Mutating a minibinder against the putative monooxygenase YcnE

The target is the putative monooxygenase YcnE: MIKIVAKNTVKEGKKEELLLLIKELVDKSRAEEGNISYDLCEDINDSNVLTFIEEWKDQDAIDKHNATEHFTRLVPKIGALTIAEGSEIRLYTKVL

The starting minibinder is: EEKEKEEIREKIEKVLKELAEFDGDDDSGVEFFFIYFKQIFKYRNKKSLEKMYEDLKEELEERR

Modelled complex:
Amino acid sequence: MIKIVAKNTVKEGKKEELLLLIKELVDKSRAEEGNISYDLCEDINDSNVLTFIEEWKDQDAIDKHNATEHFTRLVPKIGALTIAEGSEIRLYTKVL
Amino acid sequence: EEKEKEEIREKIEKVLKELAEFDGDDDSGVEFFFIYFKQIFKYRNKKSLEKMYEDLKEELEERR
């Protein structure tokens, strides 16, 4: 099981548009066989910091996810609405 | 084997660029796409990269 934490910051004035794209991404990602959970979380101290917190069965599930129609179509559009500075993606294995 | 992994990464980046061009995405969205995949590449061996390339290539062909 692999957990992904992908931190993003939305561009000023773009949050509503971004959330519509992310809703579709979340809904379709949750339907993938290898997906355990897929959530978008808002930083409690900065409402413009939106973080994906995902759990995947294994690395192969993540690879399939990255090649899906919804990922490859939506992620560049989401990226265009976020600030490159401060973006961070980390992968974790669960210890406890 | 590192040279082969680099060649596969370049092939993946070409497919990602073609997908973005087909979809009409702007340059900042394409750059975000590449930044994401560069982070993912850090943790992959040659076999995983080859599979990633084949899956992405298949998606590109289905979209055409």

Every structure and binding outcome here comes from prediction, and none has been measured.

What happens if we mutate glutamate 59 to isoleucine in the binder's third helix?

Prediction: The design ranks lower than the starting sequence, which remains the parent sequence. Glu59 rests against the target's Glu69, whereas Ile59 lies against its Ala67 and Thr68. Separating two acidic side chains might seem helpful, so these contacts don't readily explain the loss.

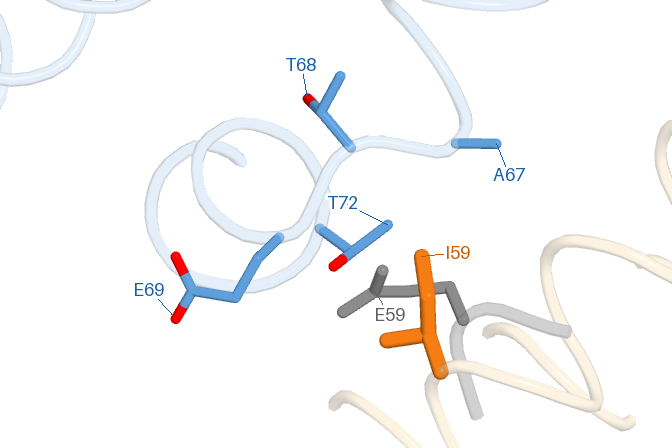
Glutamate 59 to isoleucine, with the old side chain in gray, the new one in orange, and target residues Ala67, Thr68, Glu69 and Thr72 in blue. The close-ups each come from a single predicted structure, whose polar contacts are dashed; the discussion ignores those that don't recur across predictions.

What about aspartate 26 to methionine in a binder loop, with leucine 56 to isoleucine in the third helix?

Prediction: The effect is strongly negative. In the parent, Asp26 grazes the target's Ala80 and Leu56 sits against its Ala67. The mutant cannot be placed reliably on YcnE, so its contacts are unknown, and either mutation could be responsible.

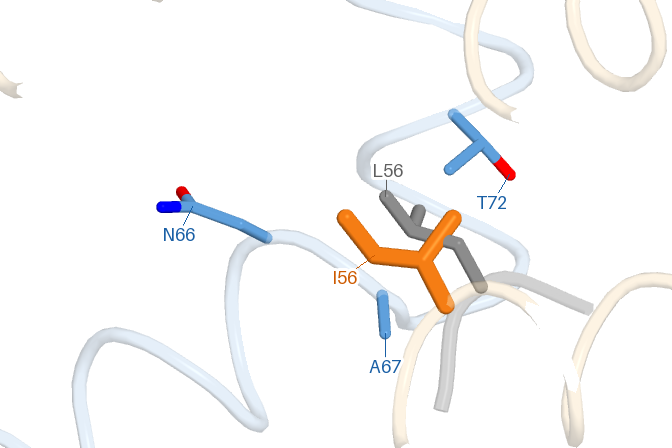
Leucine 56 to isoleucine, with the target's Asn66, Ala67 and Thr72.

How does arginine 44 to methionine fare, in the loop after the binder's second helix?

Prediction: It scores below the parent sequence. Arg44 touches the target's Gln59 and forms a salt bridge with its Asp63. Uncharged methionine cannot make that bridge, but the modelled placement is too uncertain to show what it does instead.

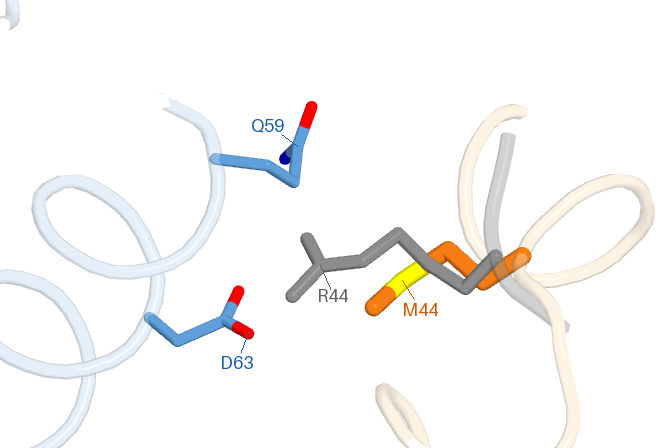
Arginine 44 to methionine, overlaid on the parent's pose, with the target's Gln59 and Asp63.

What does phenylalanine 32 to tyrosine do in the binder's second helix?

Prediction: The ranking is essentially unchanged, and the parent stays. Both rings lie against the target's Val75 and Gly79. Tyrosine's hydroxyl adds a hydrogen bond to Asn8 on a target strand, with no clear benefit here.

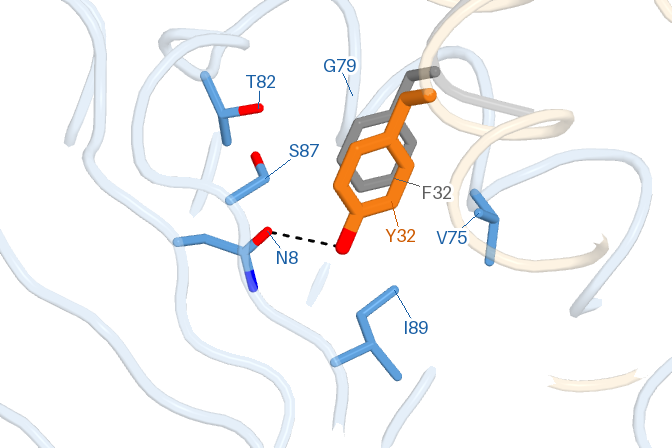
Phenylalanine 32 to tyrosine, with target residues including Asn8, Val75 and Gly79.

What if the binder takes aspartate 25 to isoleucine in a loop and serine 28 to methionine in its second helix?

Prediction: The pair is predicted to diminish binding. Ile25 still touches the target's Pro76 and Lys77 but loses aspartate's salt bridge to that lysine. Met28 makes fuller contact with target Lys11 than serine does, and binder Arg63 settles against target Thr72 and Arg73. The lost charge pair may outweigh this extra packing, though neither mutation is tested alone.

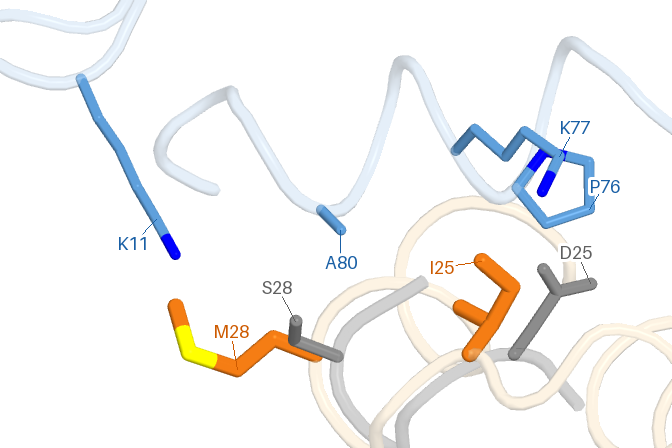
Aspartate 25 to isoleucine and serine 28 to methionine, with the target's Lys11, Pro76, Lys77 and Ala80.

How about isoleucine 40 to methionine in the binder's second helix?

Prediction: This design ranks higher and becomes the parent sequence. Both side chains meet Leu91 on a target strand. With the partner unchanged, one plausible reason is that flexible, unbranched methionine fits this hydrophobic spot more comfortably.

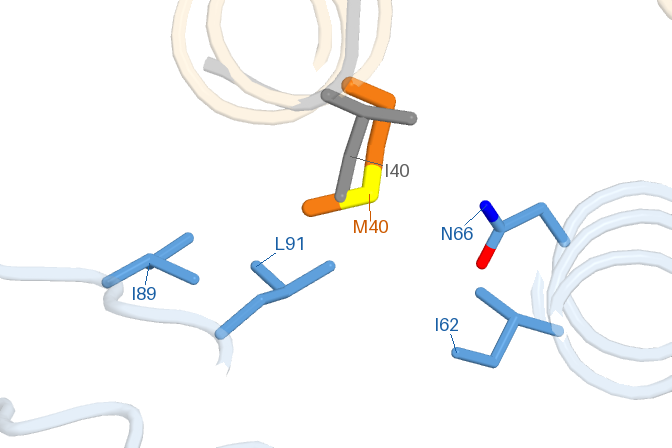
Isoleucine 40 to methionine, with the target's Ile62, Asn66, Ile89 and Leu91.

What comes of pairing phenylalanine 32 to tyrosine with tyrosine 36 to phenylalanine, one turn along the same binder helix?

Prediction: The design scores below the parent. Tyr32 again hydrogen bonds to the target's Asn8. Phe36 keeps the ring contacts with target Asn66, Phe71 and Ile89, but lacks the hydroxyl that bonds to Asn66. Since Tyr32 alone is neutral in the starting sequence, position 36 is the likelier cause.

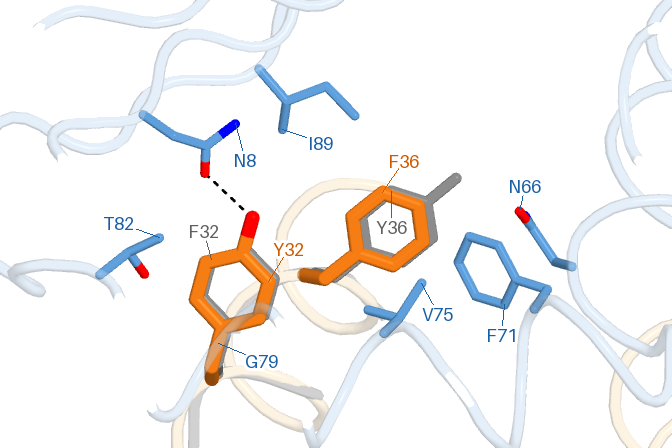
Phenylalanine 32 to tyrosine and tyrosine 36 to phenylalanine, with target residues including Asn8, Asn66, Phe71 and Ile89.

And phenylalanine 33 to leucine in the binder's second helix, together with glutamate 59 to isoleucine?

Prediction: This combination ranks far lower. Phe33 touches the target's Phe71, Thr72 and Pro76, while the smaller Leu33 meets Val75 and Pro76. In this parent Glu59 spans target Ala67, Thr68 and Glu69, of which Ile59 keeps only Ala67. Both sites lose packing, so both may contribute.

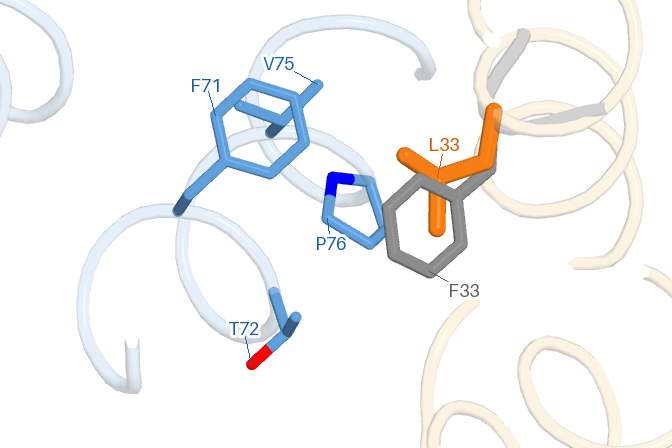
Phenylalanine 33 to leucine, with the target's Phe71, Thr72, Val75 and Pro76.

What does glutamate 59 to isoleucine do alone, now that the binder carries Met40?

Prediction: Its effect is negative. Ile59 again keeps only the target's Ala67, and a new contact between binder Arg63 and target Arg73 does not compensate. The drop is smaller than with Leu33 included, suggesting that leucine also carries a cost in that combination.

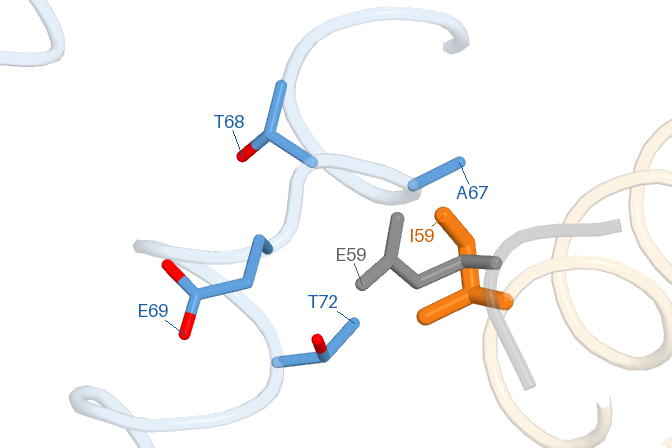
Glutamate 59 to isoleucine, with the target's Ala67, Thr68, Glu69 and Thr72.

What if neighbours in the binder's second helix trade rings, tyrosine 36 to phenylalanine and phenylalanine 37 to tyrosine?

Prediction: The swap is predicted to diminish binding. Both rings keep their packing partners. Position 36 loses its hydrogen bond to the target's Asn66, while Tyr37 gains one to that residue's backbone. The two bonds do not appear interchangeable.

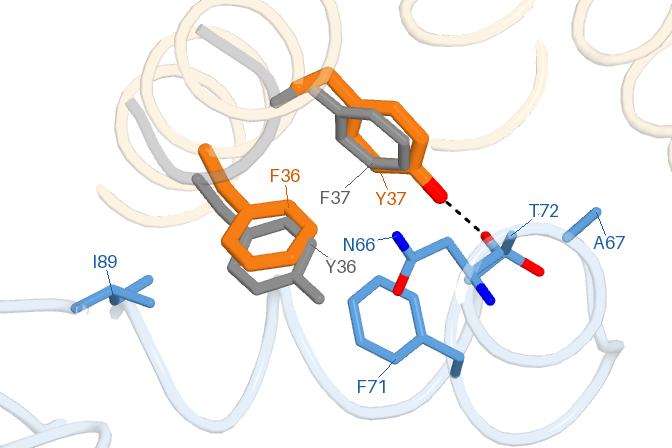
Tyrosine 36 to phenylalanine and phenylalanine 37 to tyrosine, with target residues including Asn66, Phe71 and Ile89.

How does the binder respond to aspartate 26 to serine in the loop, plus serine 28 to glutamate and glutamine 39 to lysine in the second helix?

Prediction: It scores above the parent sequence, and all three mutations carry forward. Glu28 forms a salt bridge with the target's Lys11, which serine only brushes. Lys39 lays its long side chain against target Ile89, and position 26 stays in marginal contact with target Ala80. The charge pair is an appealing explanation, but the credit cannot be divided.

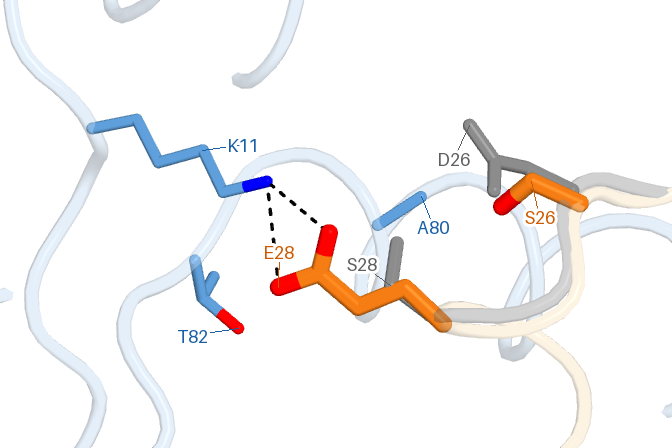
Serine 28 to glutamate and aspartate 26 to serine, with the target's Lys11, Ala80 and Thr82.

What about serine 26 to tyrosine, glycine 29 to histidine and glutamate 59 to threonine, spread over the binder's loop, second helix and third helix?

Prediction: Together they are predicted to diminish binding sharply. Tyr26 finds no stable partner, His29 presses on the target's Pro76 and Ala80, and Thr59 hydrogen bonds to its Ala67 backbone. Binder Asp25 and Glu28 lose their salt bridges to target Lys77 and Lys11, although binder Asp23 picks up Lys77. Asp25 also leaves Pro76, so added bulk where glycine sat may displace this end of the binder.

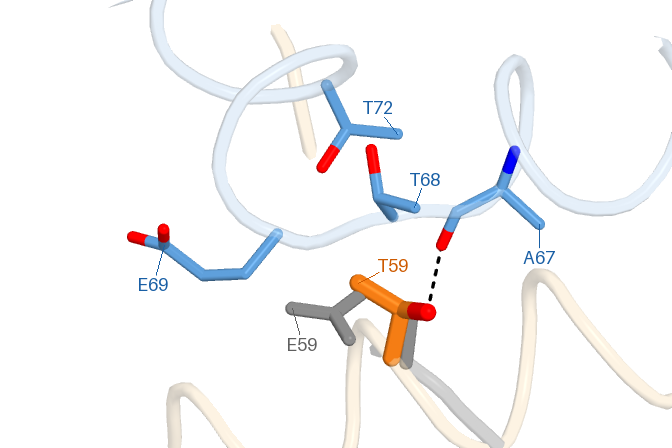
Glutamate 59 to threonine, with the target's Ala67, Thr68, Glu69 and Thr72.

What happens when the binder combines phenylalanine 37 to tyrosine with arginine 44 to methionine?

Prediction: The effect is positive, making this the parent sequence. Tyr37 keeps the ring against the target's Asn66 and Phe71 and adds a hydrogen bond to the Asn66 backbone, this time with binder Tyr36 intact. Met44 leaves target Gln59 and rests on Asp63 without a salt bridge. Elsewhere, binder Tyr43 reaches target Leu91, and binder Phe33 leaves Phe71. Each mutation appears in an earlier, lower-ranking design, so context seems to matter.

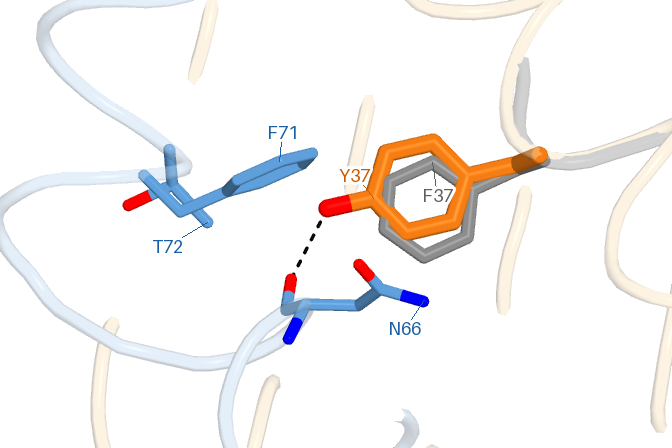
Phenylalanine 37 to tyrosine, with the target's Asn66, Phe71 and Thr72.

How does methionine 44 to glutamate fare in that binder loop?

Prediction: The design falls far below its parent. Glu44 hydrogen bonds to the target's Gln59, but puts a negative charge beside its Asp63, where methionine is neutral. Binder Met52 also loses contact with Asp63. Repulsion between the two acids is the likely problem.

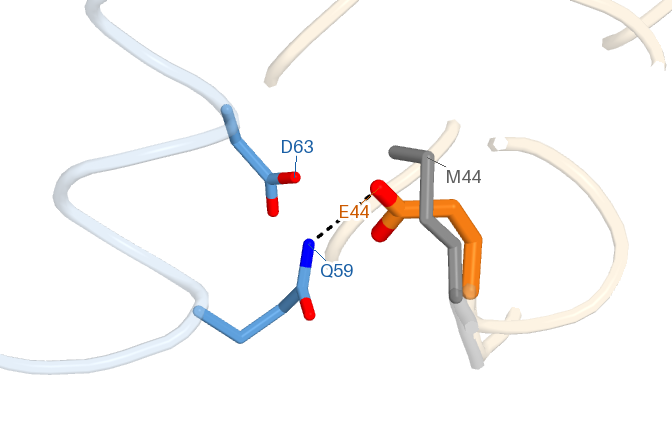
Methionine 44 to glutamate, with the target's Gln59 and Asp63.

What if phenylalanine 32 to tyrosine and glutamate 59 to isoleucine enter the binder together?

Prediction: They are predicted to boost binding, and both are kept. Tyr32 adds its hydrogen bond to the target's Asn8 while staying on Val75 and Gly79, and position 59 shifts from target Glu69 to Thr68. Alone in earlier parents, one is neutral and the other negative. The contacts resemble those seen before and don't explain the reversal.

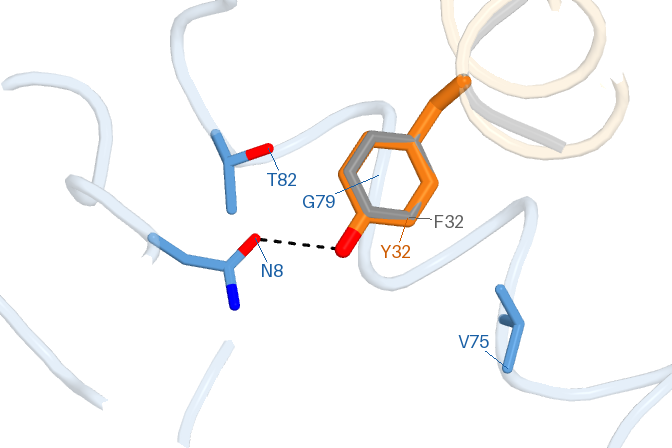
Phenylalanine 32 to tyrosine, with the target's Asn8, Val75, Gly79 and Thr82.

What does phenylalanine 33 to leucine do by itself in this binder?

Prediction: The design ranks higher and takes over as the parent sequence. Leu33 gives up the target's Thr72 but holds its Val75 and Pro76, and binder Met40 regains contact with target Leu91. The smaller side chain may let the helix settle differently. Leucine appears costly in an earlier design that also has Ile59, so any such benefit probably depends on the other mutations adopted since.

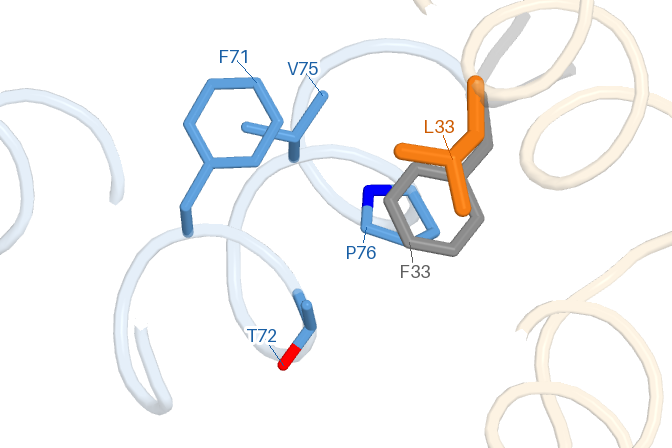
Phenylalanine 33 to leucine, with the target's Phe71, Thr72, Val75 and Pro76.

How about the binder's tyrosine 36 to phenylalanine as a single mutation?

Prediction: The predicted effect is large and negative. Phe36 stays against the target's Phe71 and Ile89 but loses both the hydrogen bond and the packing with its Asn66. Only a hydroxyl has been removed, which points to that group as an anchor.

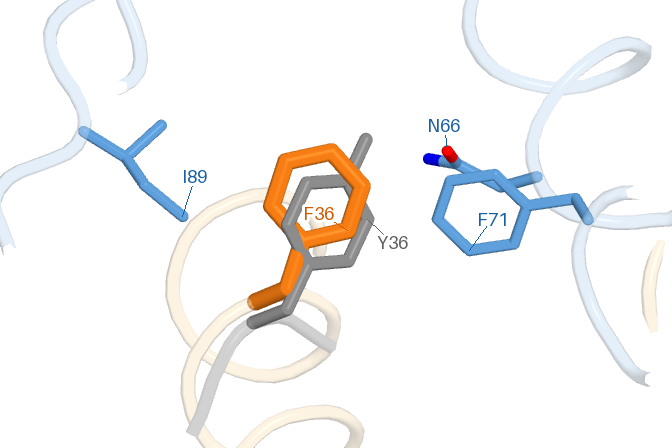
Tyrosine 36 to phenylalanine, with the target's Asn66, Phe71 and Ile89.

What if arginine 9 to glutamine, in the binder's first helix, accompanies tyrosine 36 to phenylalanine?

Prediction: This design also scores far below the parent. Neither residue at position 9 holds a contact with YcnE, and Phe36 again loses the target's Asn66. Binder Lys39 moves from target Ile89 to the Ser87 backbone, binder Leu19 meets target Thr72, and binder Arg63 forms a salt bridge with target Glu69. None of this appears to make up for the missing hydroxyl.

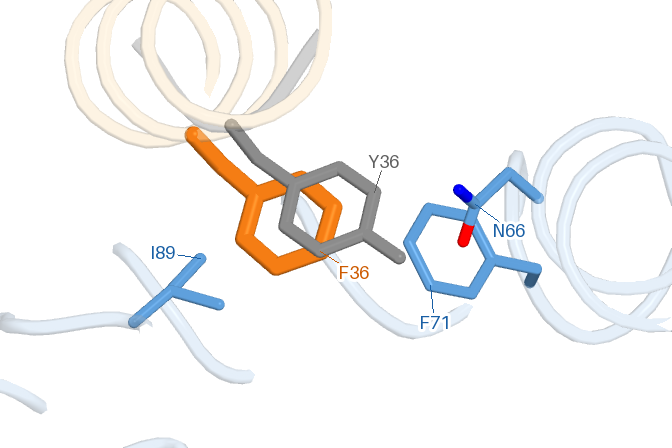
Tyrosine 36 to phenylalanine, shown beside target residues Asn66, Phe71 and Ile89.

The best design overall is the parent sequence that gained Leu33, which ranks far higher than the start and has a confidently predicted interface: EEKEKEEIREKIEKVLKELAEFDGDSDEGVEYLFIYYKKMFKYMNKKSLEKMYEDLKEILEERR

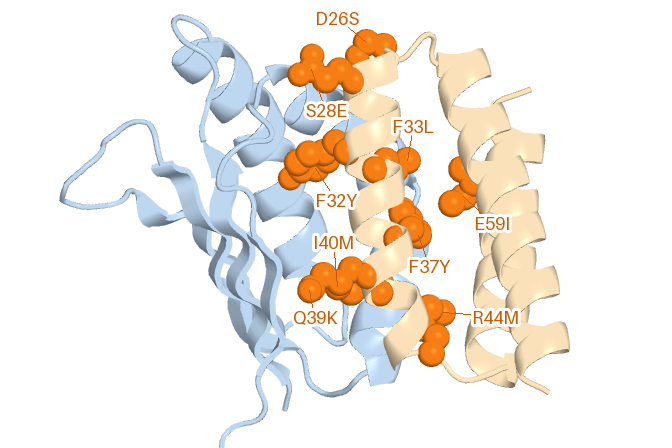
The whole final complex, with the target in pale blue, the binder in pale orange, and side chains that differ from the start as orange spheres.

So what does YcnE want from a binder? The predictions favor a second helix that combines hydrophobic packing with well-placed hydroxyls. The clearest case is binder Tyr36, which bonds to the target's Asn66 and lies against its Phe71 and Ile89. Binder Tyr37 and Tyr32 add bonds to the target's Asn66 backbone and Asn8, though their gains appear only in combinations. Methionine at binder position 40 suits target Ile89 and Leu91, and in the final background leucine at 33 suits target Val75 and Pro76.

Around this core, the predictions favor complementary charges, with binder Asp25 and Glu28 facing target Lys77 and Lys11. Binder Lys39 holds target Ile89 through packing and a backbone hydrogen bond. From the binder's third helix, Leu56, Ile59 and Arg63 meet the target's Ala67, Thr68 and Thr72, respectively.

The predictions disfavor removing the hydroxyl from binder Tyr36, placing an acid at position 44 beside target Asp63, and combinations of bulky mutations around binder positions 25 to 29 that break salt bridges. The binder's Leu33, Met44 and Ile59 each appear in both gains and losses, so they need rechecking whenever the surrounding sequence changes.